An antibody Fv against a Burkholderia acyl carrier protein

The binder covered a patch of loops and helices on an acyl carrier protein from Burkholderia, a surface where several acidic side chains lay among polar and hydrophobic ones. All structures and binding effects described here were computed, and none was measured.

Target sequence: MTHTIDITETIHNTCRSVLGIPDLQSDEDFFERGVSSLTIVELQIQIEQLVQRQVPTSKLMAAPTVQGWSQVYREAAAS

Starting Fv: VH: QVQLVQSGAEVKKPGASVKVSCKASGYDFIDFYIHWVRQAPGQGLEWIGKIFLLIGRKHFNQKFEDRATLTVDRSTSTVYMELSSLRSEDTAVYYCAKIFNNAKHYWGQGTTVTVSS VL: DIQMTQSPSSLSASVGDRVTITCRTSGNPESPVAWYQQKPGKAPKLLIYNTDKLADAVPSRFSGSGSGTDYTLTISSLQPEDFATYYCQHYRRNLITFGGGTKVEIK

Folding the sequences together gives this model.
Amino acid sequence: MTHTIDITETIHNTCRSVLGIPDLQSDEDFFERGVSSLTIVELQIQIEQLVQRQVPTSKLMAAPTVQGWSQVYREAAAS
Amino acid sequence: QVQLVQSGAEVKKPGASVKVSCKASGYDFIDFYIHWVRQAPGQGLEWIGKIFLLIGRKHFNQKFEDRATLTVDRSTSTVYMELSSLRSEDTAVYYCAKIFNNAKHYWGQGTTVTVSS
Amino acid sequence: DIQMTQSPSSLSASVGDRVTITCRTSGNPESPVAWYQQKPGKAPKLLIYNTDKLADAVPSRFSGSGSGTDYTLTISSLQPEDFATYYCQHYRRNLITFGGGTKVEIK
């Protein structure tokens, strides 16, 4: 029996692990923590391998929080 | 080497507007916020708002939201802060700054704005 | 909005004194605190980031501590160049709040 991936939990855990910010809050802007745009692209690649979905990088840059990314990927999965 | 260079001092009458510039240099990418902070004579630091240079996303202190405008010219790496409907209590030094949770903060030299009749 | 109460608003001290400045937030912000030093006519200078980390080139006599709603800046042995105004700064939900400041004066 395969388990459905929780997109929100997957994004949250991946962000904290890859960014090395274990206290990262879901509404916290990545760029305010000093995360570079190059690191954002690397994070996107890892998340998309896990959730098996692709989104435009521009949508992720427009909403650079765990909360915002969860919304973007959820909307992509629904379509 | 990061530098933030601001425009010169301004003298304005009540009811006018002022526009202060902040030119950023020494960055590889414009993927950061510029914050605006002011300080009235003898008073503490007051945060006005911030703008993300890459896409222009903005956040404001509610006190200023109706009067403050933040814009960016990406081609010159210059941020502008405009404050409208000036009053005498807007007399202050206005700073732009790159502030975030790490060891490296950068502040502009400050721009004195004087509002008097 | 988070309110920040910085205390004392001013203090008088002598060279060599241990100085403690407190910053208290309303609620439980969960966000780190920064501390700044400002001398007249100058922009603020970062002393402490992430609650307890020294910024570049800051002397080790400065230290920060705290968690939750209570944060402290300590100067272990005050030096002549330390007479200045000190501000705490807090970040939450894309908003920044500064404390009211503490002016440290010569006794």

HC and LC denote the antibody's heavy and light chains, each numbered sequentially, and residues without a chain label belong to the target. At the start, HC Y33, H35, K50 and F100 and LC Y91 surrounded target E32. HC D31 hydrogen-bonded to S37, HC F52 and I55 lay against F31 and M61 respectively, and LC R93 paired with D27. Each mutant was compared with its parent, the best design up to that point.

1. The model indicated that HC F100L/K104L with LC Y91N strengthened the interface. In CDR-L3, a hydrogen bond from asparagine replaced the tyrosine's packing against target E32. In CDR-H3, HC L100 only grazed E32, R33 and G34, whereas phenylalanine had packed against E32 and G34. HC position 104 made no lasting contact in either form. HC I99 gained packing against E32, and HC N102 bonded to E28 and the E32 backbone. Smaller side chains may have let the loop settle closer, although no single mutation could be credited. This mutant became the parent.

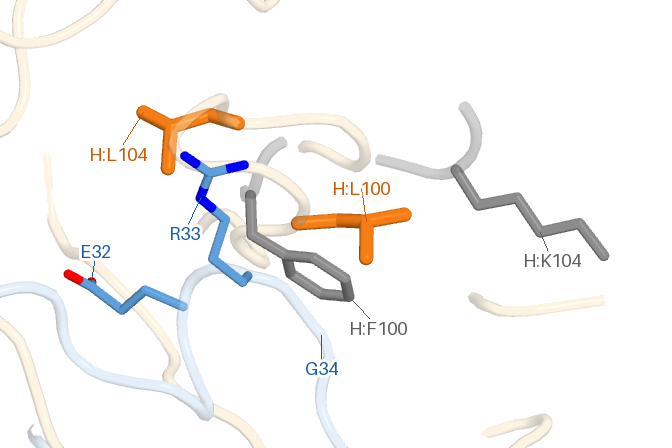
HC F100L/K104L near target E32, R33 and G34, with old side chains in gray, new ones in orange and target residues in blue. Dashes in these pictures mark polar contacts in a single prediction; a bond that most other predictions lack is treated as absent in the text.

2. The predicted interface of HC D31E, in CDR-H1, was worse than the parent's. Aspartate had hydrogen-bonded to both the side chain and the backbone of target S37. Glutamate kept only the side-chain bond, and HC R57 lost its bond to the M61 backbone. The extra methylene probably put the carboxylate out of register. The parent was retained.

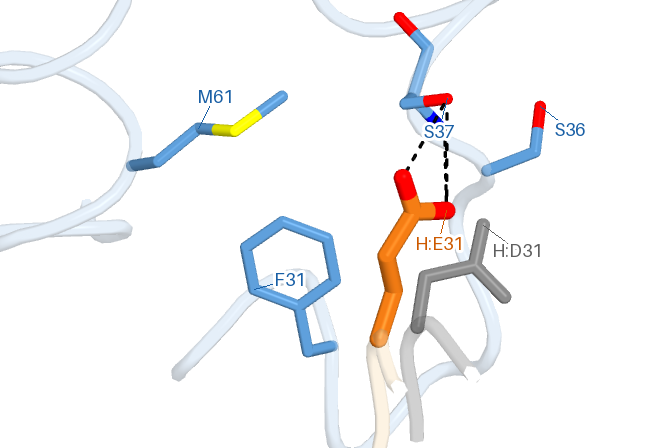
HC D31E with target F31, S36, S37 and M61.

3. The LC E30Y mutant was predicted to bind more strongly. This CDR-L1 glutamate had only brushed target Q25, whereas tyrosine packed against it. The ring offered a broad surface, and removing a negative charge near an acidic patch may also have helped. The mutation was carried forward.

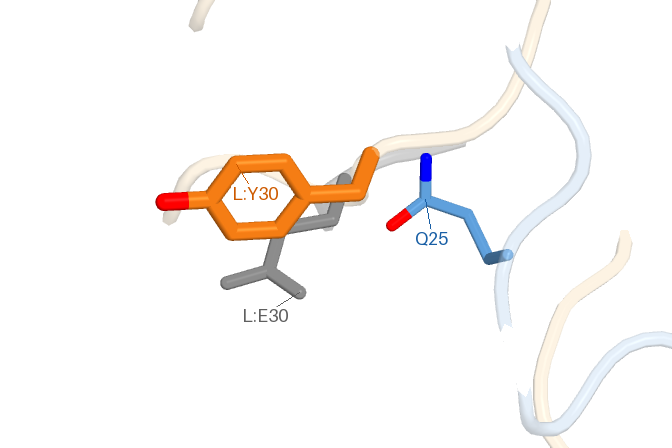
LC E30Y beside target Q25.

4. HC I99P behaved in the model as an improved binder. Proline packed against target E32 as isoleucine had, and HC N101 gained a backbone-to-backbone hydrogen bond with R33, while HC K50 lost its packing on E32 but kept the salt bridge. A more compact residue may have let CDR-H3 align better with the target's main chain. This mutant became the parent.

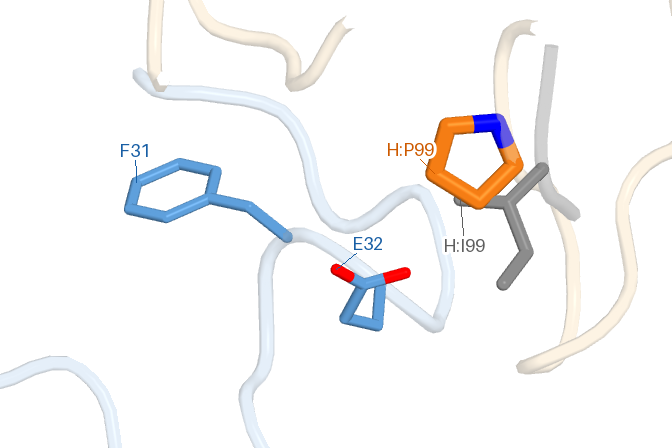
HC I99P with target F31 and E32.

5. The model indicated that HC K50N/N101D greatly weakened the interface. At HC position 50, in CDR-H2, the salt bridge to target E32 became a neutral hydrogen bond. HC D101 formed a salt bridge with R33 but lost the backbone bond to it. Added contacts from HC D31 to F31 and LC N94 to D29 did not compensate. Both mutations made the binder more negative, plausibly a poor match for this surface, and neither was kept.

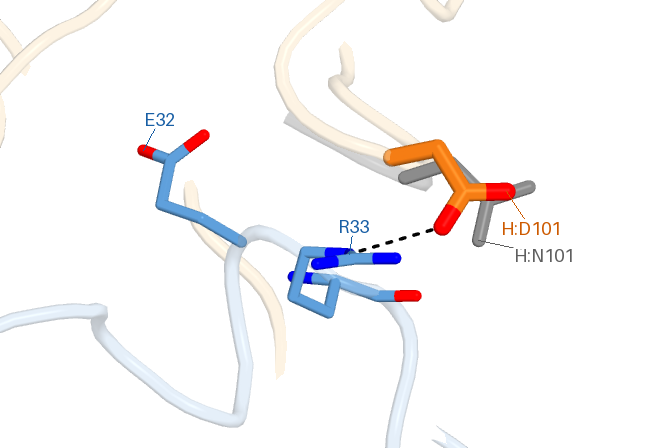
HC N101D with target E32 and R33.

6. On the current parent, the computed interface of HC D31E was far worse. Glutamate added packing against target F31 but again gave up the S37 backbone bond, suggesting that this bond mattered more than the extra contact. Aspartate stayed.

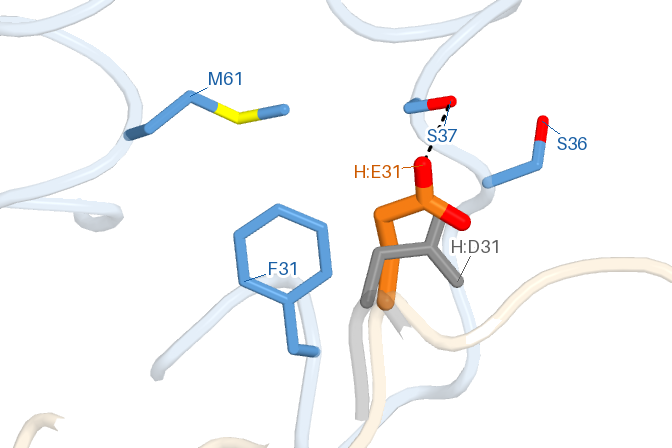
HC D31E with target F31, S36, S37 and M61.

7. The HC P99T mutant was predicted to bind about as strongly as the parent. Threonine kept the packing against target E32 and added a hydrogen bond to it, while HC D31 gained contact with F31, all without clear benefit. Since threonine matched proline, modest size may have mattered more here than the ring itself. Proline was retained.

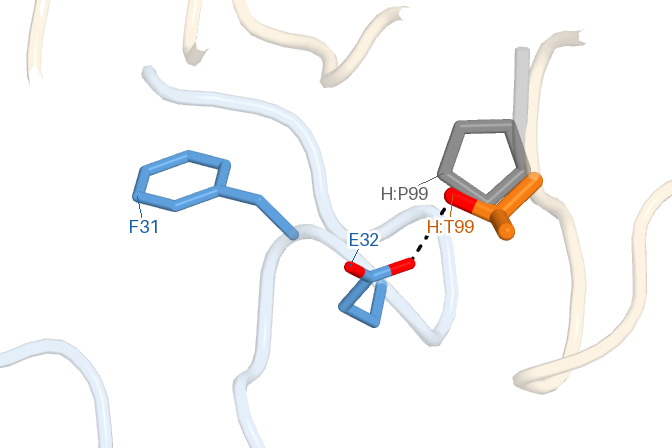
HC P99T with target F31 and E32.

8. LC P32S/I96M behaved as an improved binder in the calculations. Neither position, in CDR-L1 and CDR-L3 respectively, touched the target consistently before or after, so the contacts did not explain the gain. An indirect effect on loop shape was possible. Both mutations were carried forward.

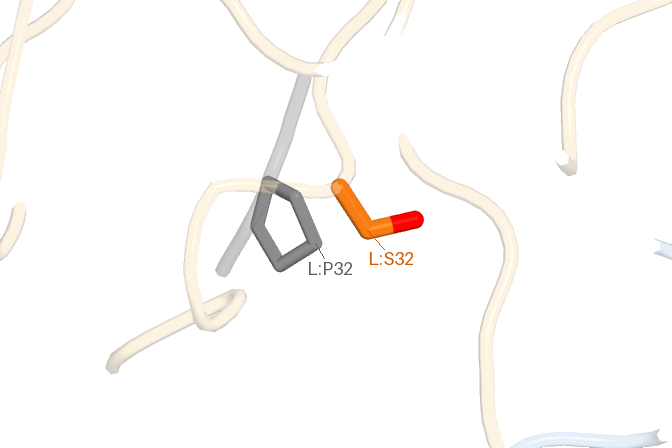
LC P32S, with no target residue close enough to be drawn.

9. According to the model, HC D31E/P99V with LC P29V weakened the interface. HC E31 packed against target F31 but lacked the S37 backbone bond. HC V99 still lay against E32, yet HC N101 lost its backbone bond with R33. LC position 29 stayed clear of the target. The two lost bonds offered a likely explanation, and the parent stood.

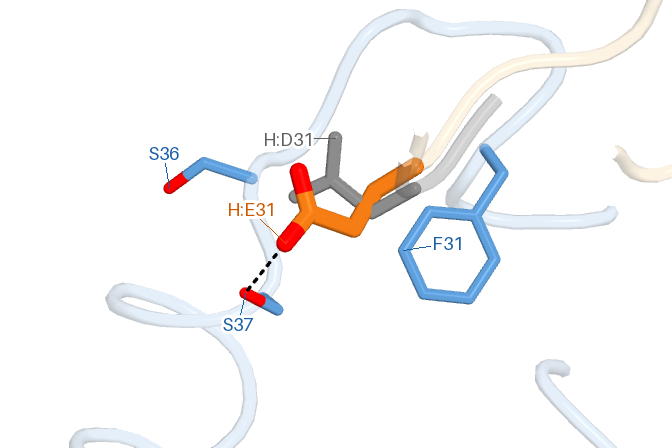
HC D31E with target F31, S36 and S37.

10. The predicted interface of HC D31E/P99V with LC L95V was far worse than the parent's. The S37 backbone bond was again missing, HC V99 preserved the packing on target E32, and LC position 95 made no regular contact. HC R57 exchanged its packing on A62 for a salt bridge with D29, which did not rescue the mutant. It was discarded.

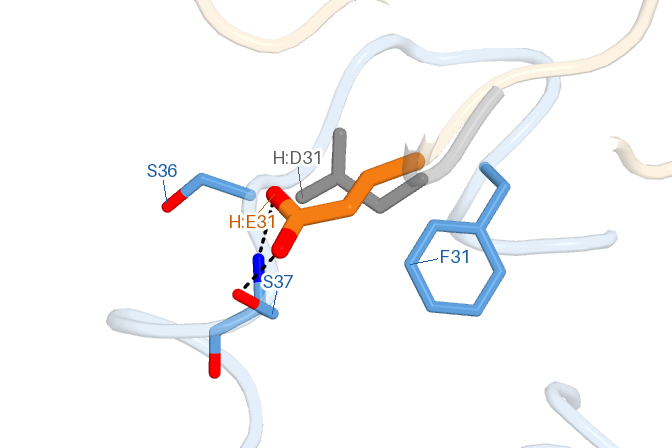
HC D31E with target F31, S36 and S37.

11. HC Y33F/N102L with LC N50E was expected to bind much less strongly. Without the hydroxyl, HC F33 still packed against target F31 and E32 but lost both its hydrogen bond and its packing with D29. HC L102 replaced the bonds to E28 and the E32 backbone with packing on E32 and R33. LC E50 lost a marginal contact with R33, and HC H35 no longer bonded to E32. Despite new links from HC R57 and LC N94 to D29, stripping donors from around the carboxylates was probably costly. The parent was kept.

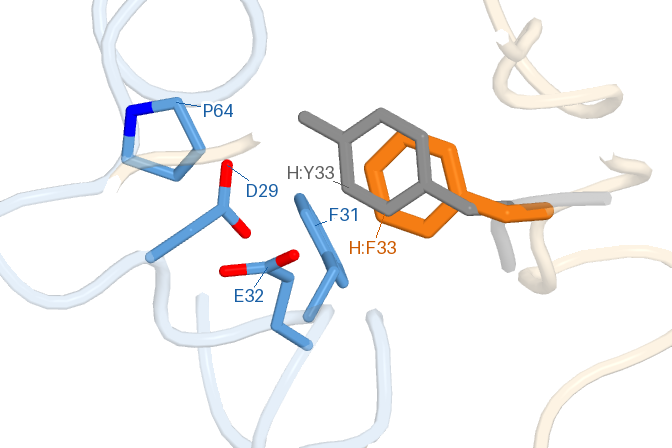
HC Y33F with target D29, F31, E32 and P64.

12. HC I30L/D31E with LC P29V behaved as a severely compromised binder in the model. HC position 30 and LC position 29 had no persistent target contact in either form. HC E31 lacked the S37 backbone bond, and HC R57 again traded A62 for D29. The glutamate was the likeliest cause, given its effect alone. None of the mutations was retained.

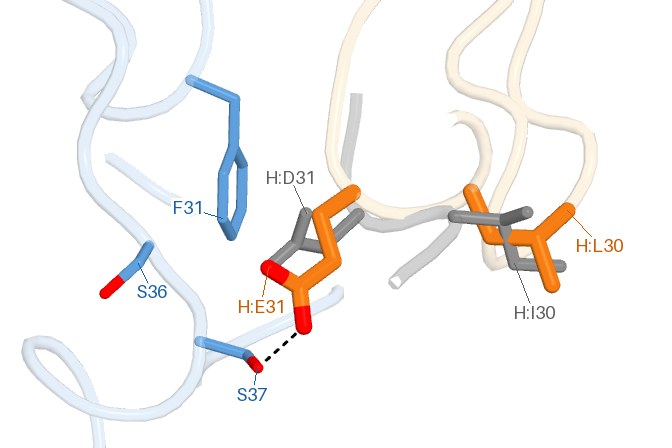
HC I30L/D31E near target F31, S36 and S37.

13. The model indicated that HC L53P/P99V weakened the interface. HC V99 kept the packing against target E32, and HC position 53, in CDR-H2, remained out of contact. However, HC D31 lost its packing and backbone bond with S37, and HC R57 lost its bond to M61, while HC F32 gained contact with G34. Proline may have distorted CDR-H2 and its neighbors, though its effect was not isolated. The parent stood.

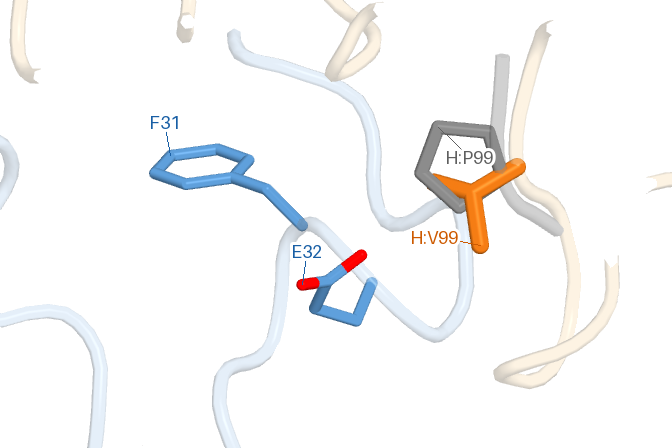
HC P99V with target F31 and E32.

14. The computed interface of HC D31E with LC T51A was far worse than the parent's. Glutamate packed against target F31 and S37 but made neither of the aspartate's hydrogen bonds, the probable source of the loss. LC position 51, in CDR-L2, did not engage the target before or after. The mutant was set aside.

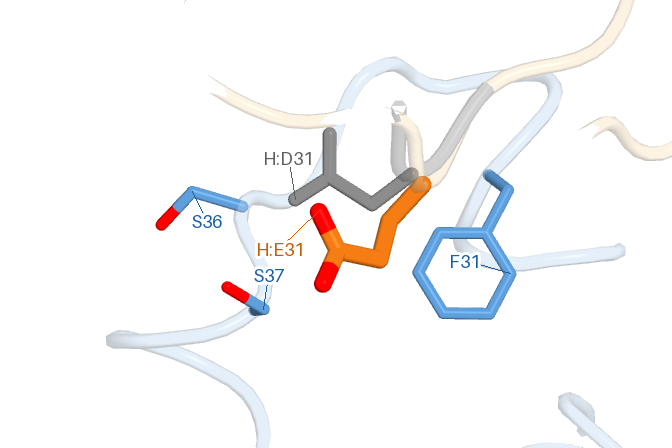
HC D31E with target F31, S36 and S37.

15. HC D31E alone was predicted to bind much less strongly than this parent. Packing and the side-chain bond to target S37 survived, but the backbone bond did not. With charge unchanged, the result pointed to side-chain length. Aspartate was kept.

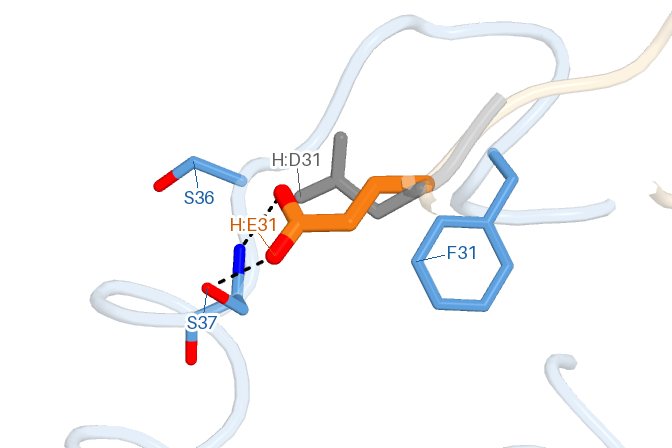
HC D31E with target F31, S36 and S37.

16. In the model, HC L53P/G56D with LC R93N behaved as a badly compromised binder. The CDR-L3 arginine had packed against target D27 and formed a salt bridge with it, whereas the short, neutral asparagine hardly reached it. Neither CDR-H2 position contacted the target, but HC D31 and R57 lost their bonds to the S37 and M61 backbones, and HC R57 left P64. New packing on G34 and M61 did not offset this. Both lost positive charge and an altered loop could have contributed, and the parent was retained.

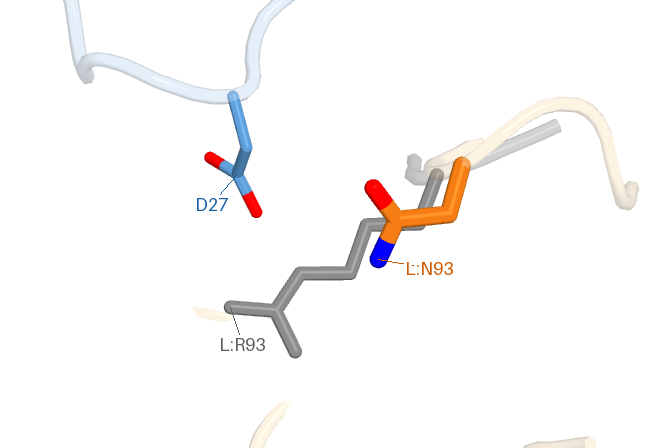
LC R93N beside target D27.

17. The model indicated that HC D31E with LC V33L weakened the interface. Glutamate lay against target F31 and S37 without hydrogen bonding, and LC position 33 stayed out of contact. HC L54 gained packing on M61, while HC R57 lost its bond to that residue's backbone. Packing again seemed a poor substitute for these bonds, and neither mutation was kept.

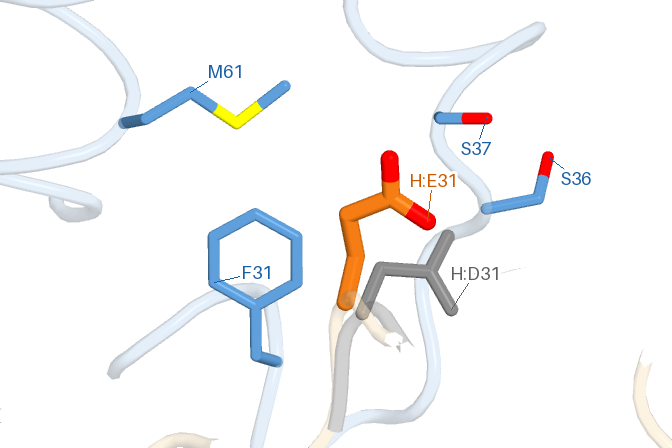
HC D31E with target F31, S36, S37 and M61.

18. The predicted interface of HC K50R/F52W was far worse than the parent's. Arginine formed salt bridges with target D29 and E32, where lysine had engaged only E32, and tryptophan reached M61 as well as F31. HC H35 and LC N91 added packing on E32, but HC I55 and R57 both lost contact with A62. The larger side chains may have pushed CDR-H2 away from that part of the surface. The parent was retained.

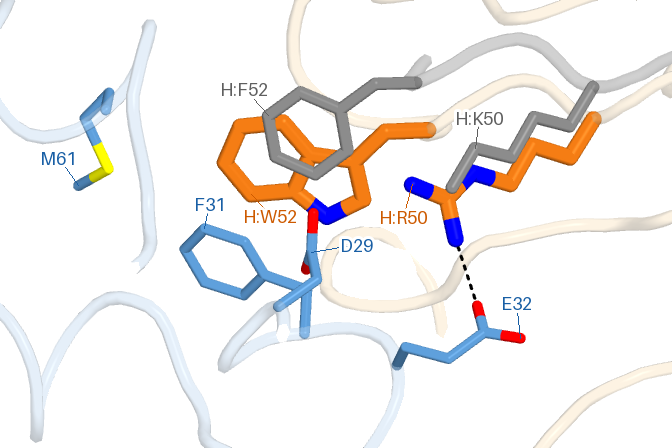
HC K50R/F52W with target D29, F31, E32 and M61.

The best design overall was mutant 8, carrying HC I99P/F100L/K104L and LC E30Y/P32S/Y91N/I96M. It was predicted to bind far better than the starting Fv, and its interface was modelled with confidence.

Final Fv: VH: QVQLVQSGAEVKKPGASVKVSCKASGYDFIDFYIHWVRQAPGQGLEWIGKIFLLIGRKHFNQKFEDRATLTVDRSTSTVYMELSSLRSEDTAVYYCAKPLNNALHYWGQGTTVTVSS VL: DIQMTQSPSSLSASVGDRVTITCRTSGNPYSSVAWYQQKPGKAPKLLIYNTDKLADAVPSRFSGSGSGTDYTLTISSLQPEDFATYYCQHNRRNLMTFGGGTKVEIK

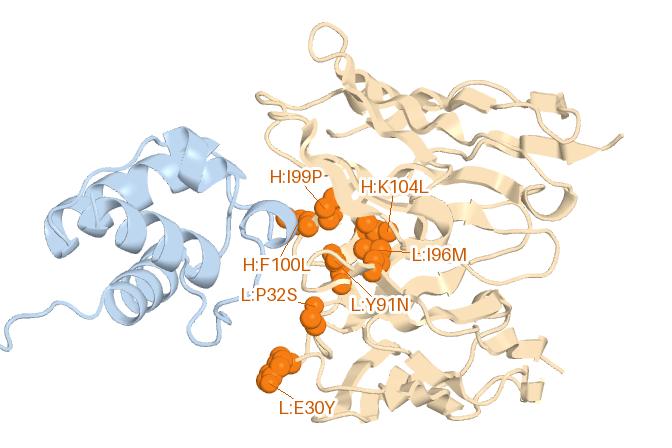
The final complex, with the target in pale blue, the binder in pale orange and the side chains that differ from the start as orange spheres.

The predictions favored a binder that surrounded target E32 with polar partners: lysine at HC 50, histidine at HC 35 and asparagine at LC 91. Nearby, HC Y33 donated a hydrogen bond to D29 and HC N102 to E28, while the backbone of HC N101 and N102 paired with that of E32 and R33, supported by a compact proline or threonine at HC 99. The clearest preference was for aspartate at HC 31, which bonded to both the side chain and backbone of S37. Toward the edges, the preferred design placed LC R92 and R93 against D27, a tyrosine at LC 30 against Q25, HC F52 against F31, and HC I55 and R57 along the M61, A62 and P64 surface.

Glutamate at HC 31 was consistently disfavored. On the weaker evidence of combined mutations, the predictions also argued against removing positive charges or hydrogen-bond donors facing the acidic residues, placing proline at HC 53, and enlarging HC 50 and 52 together.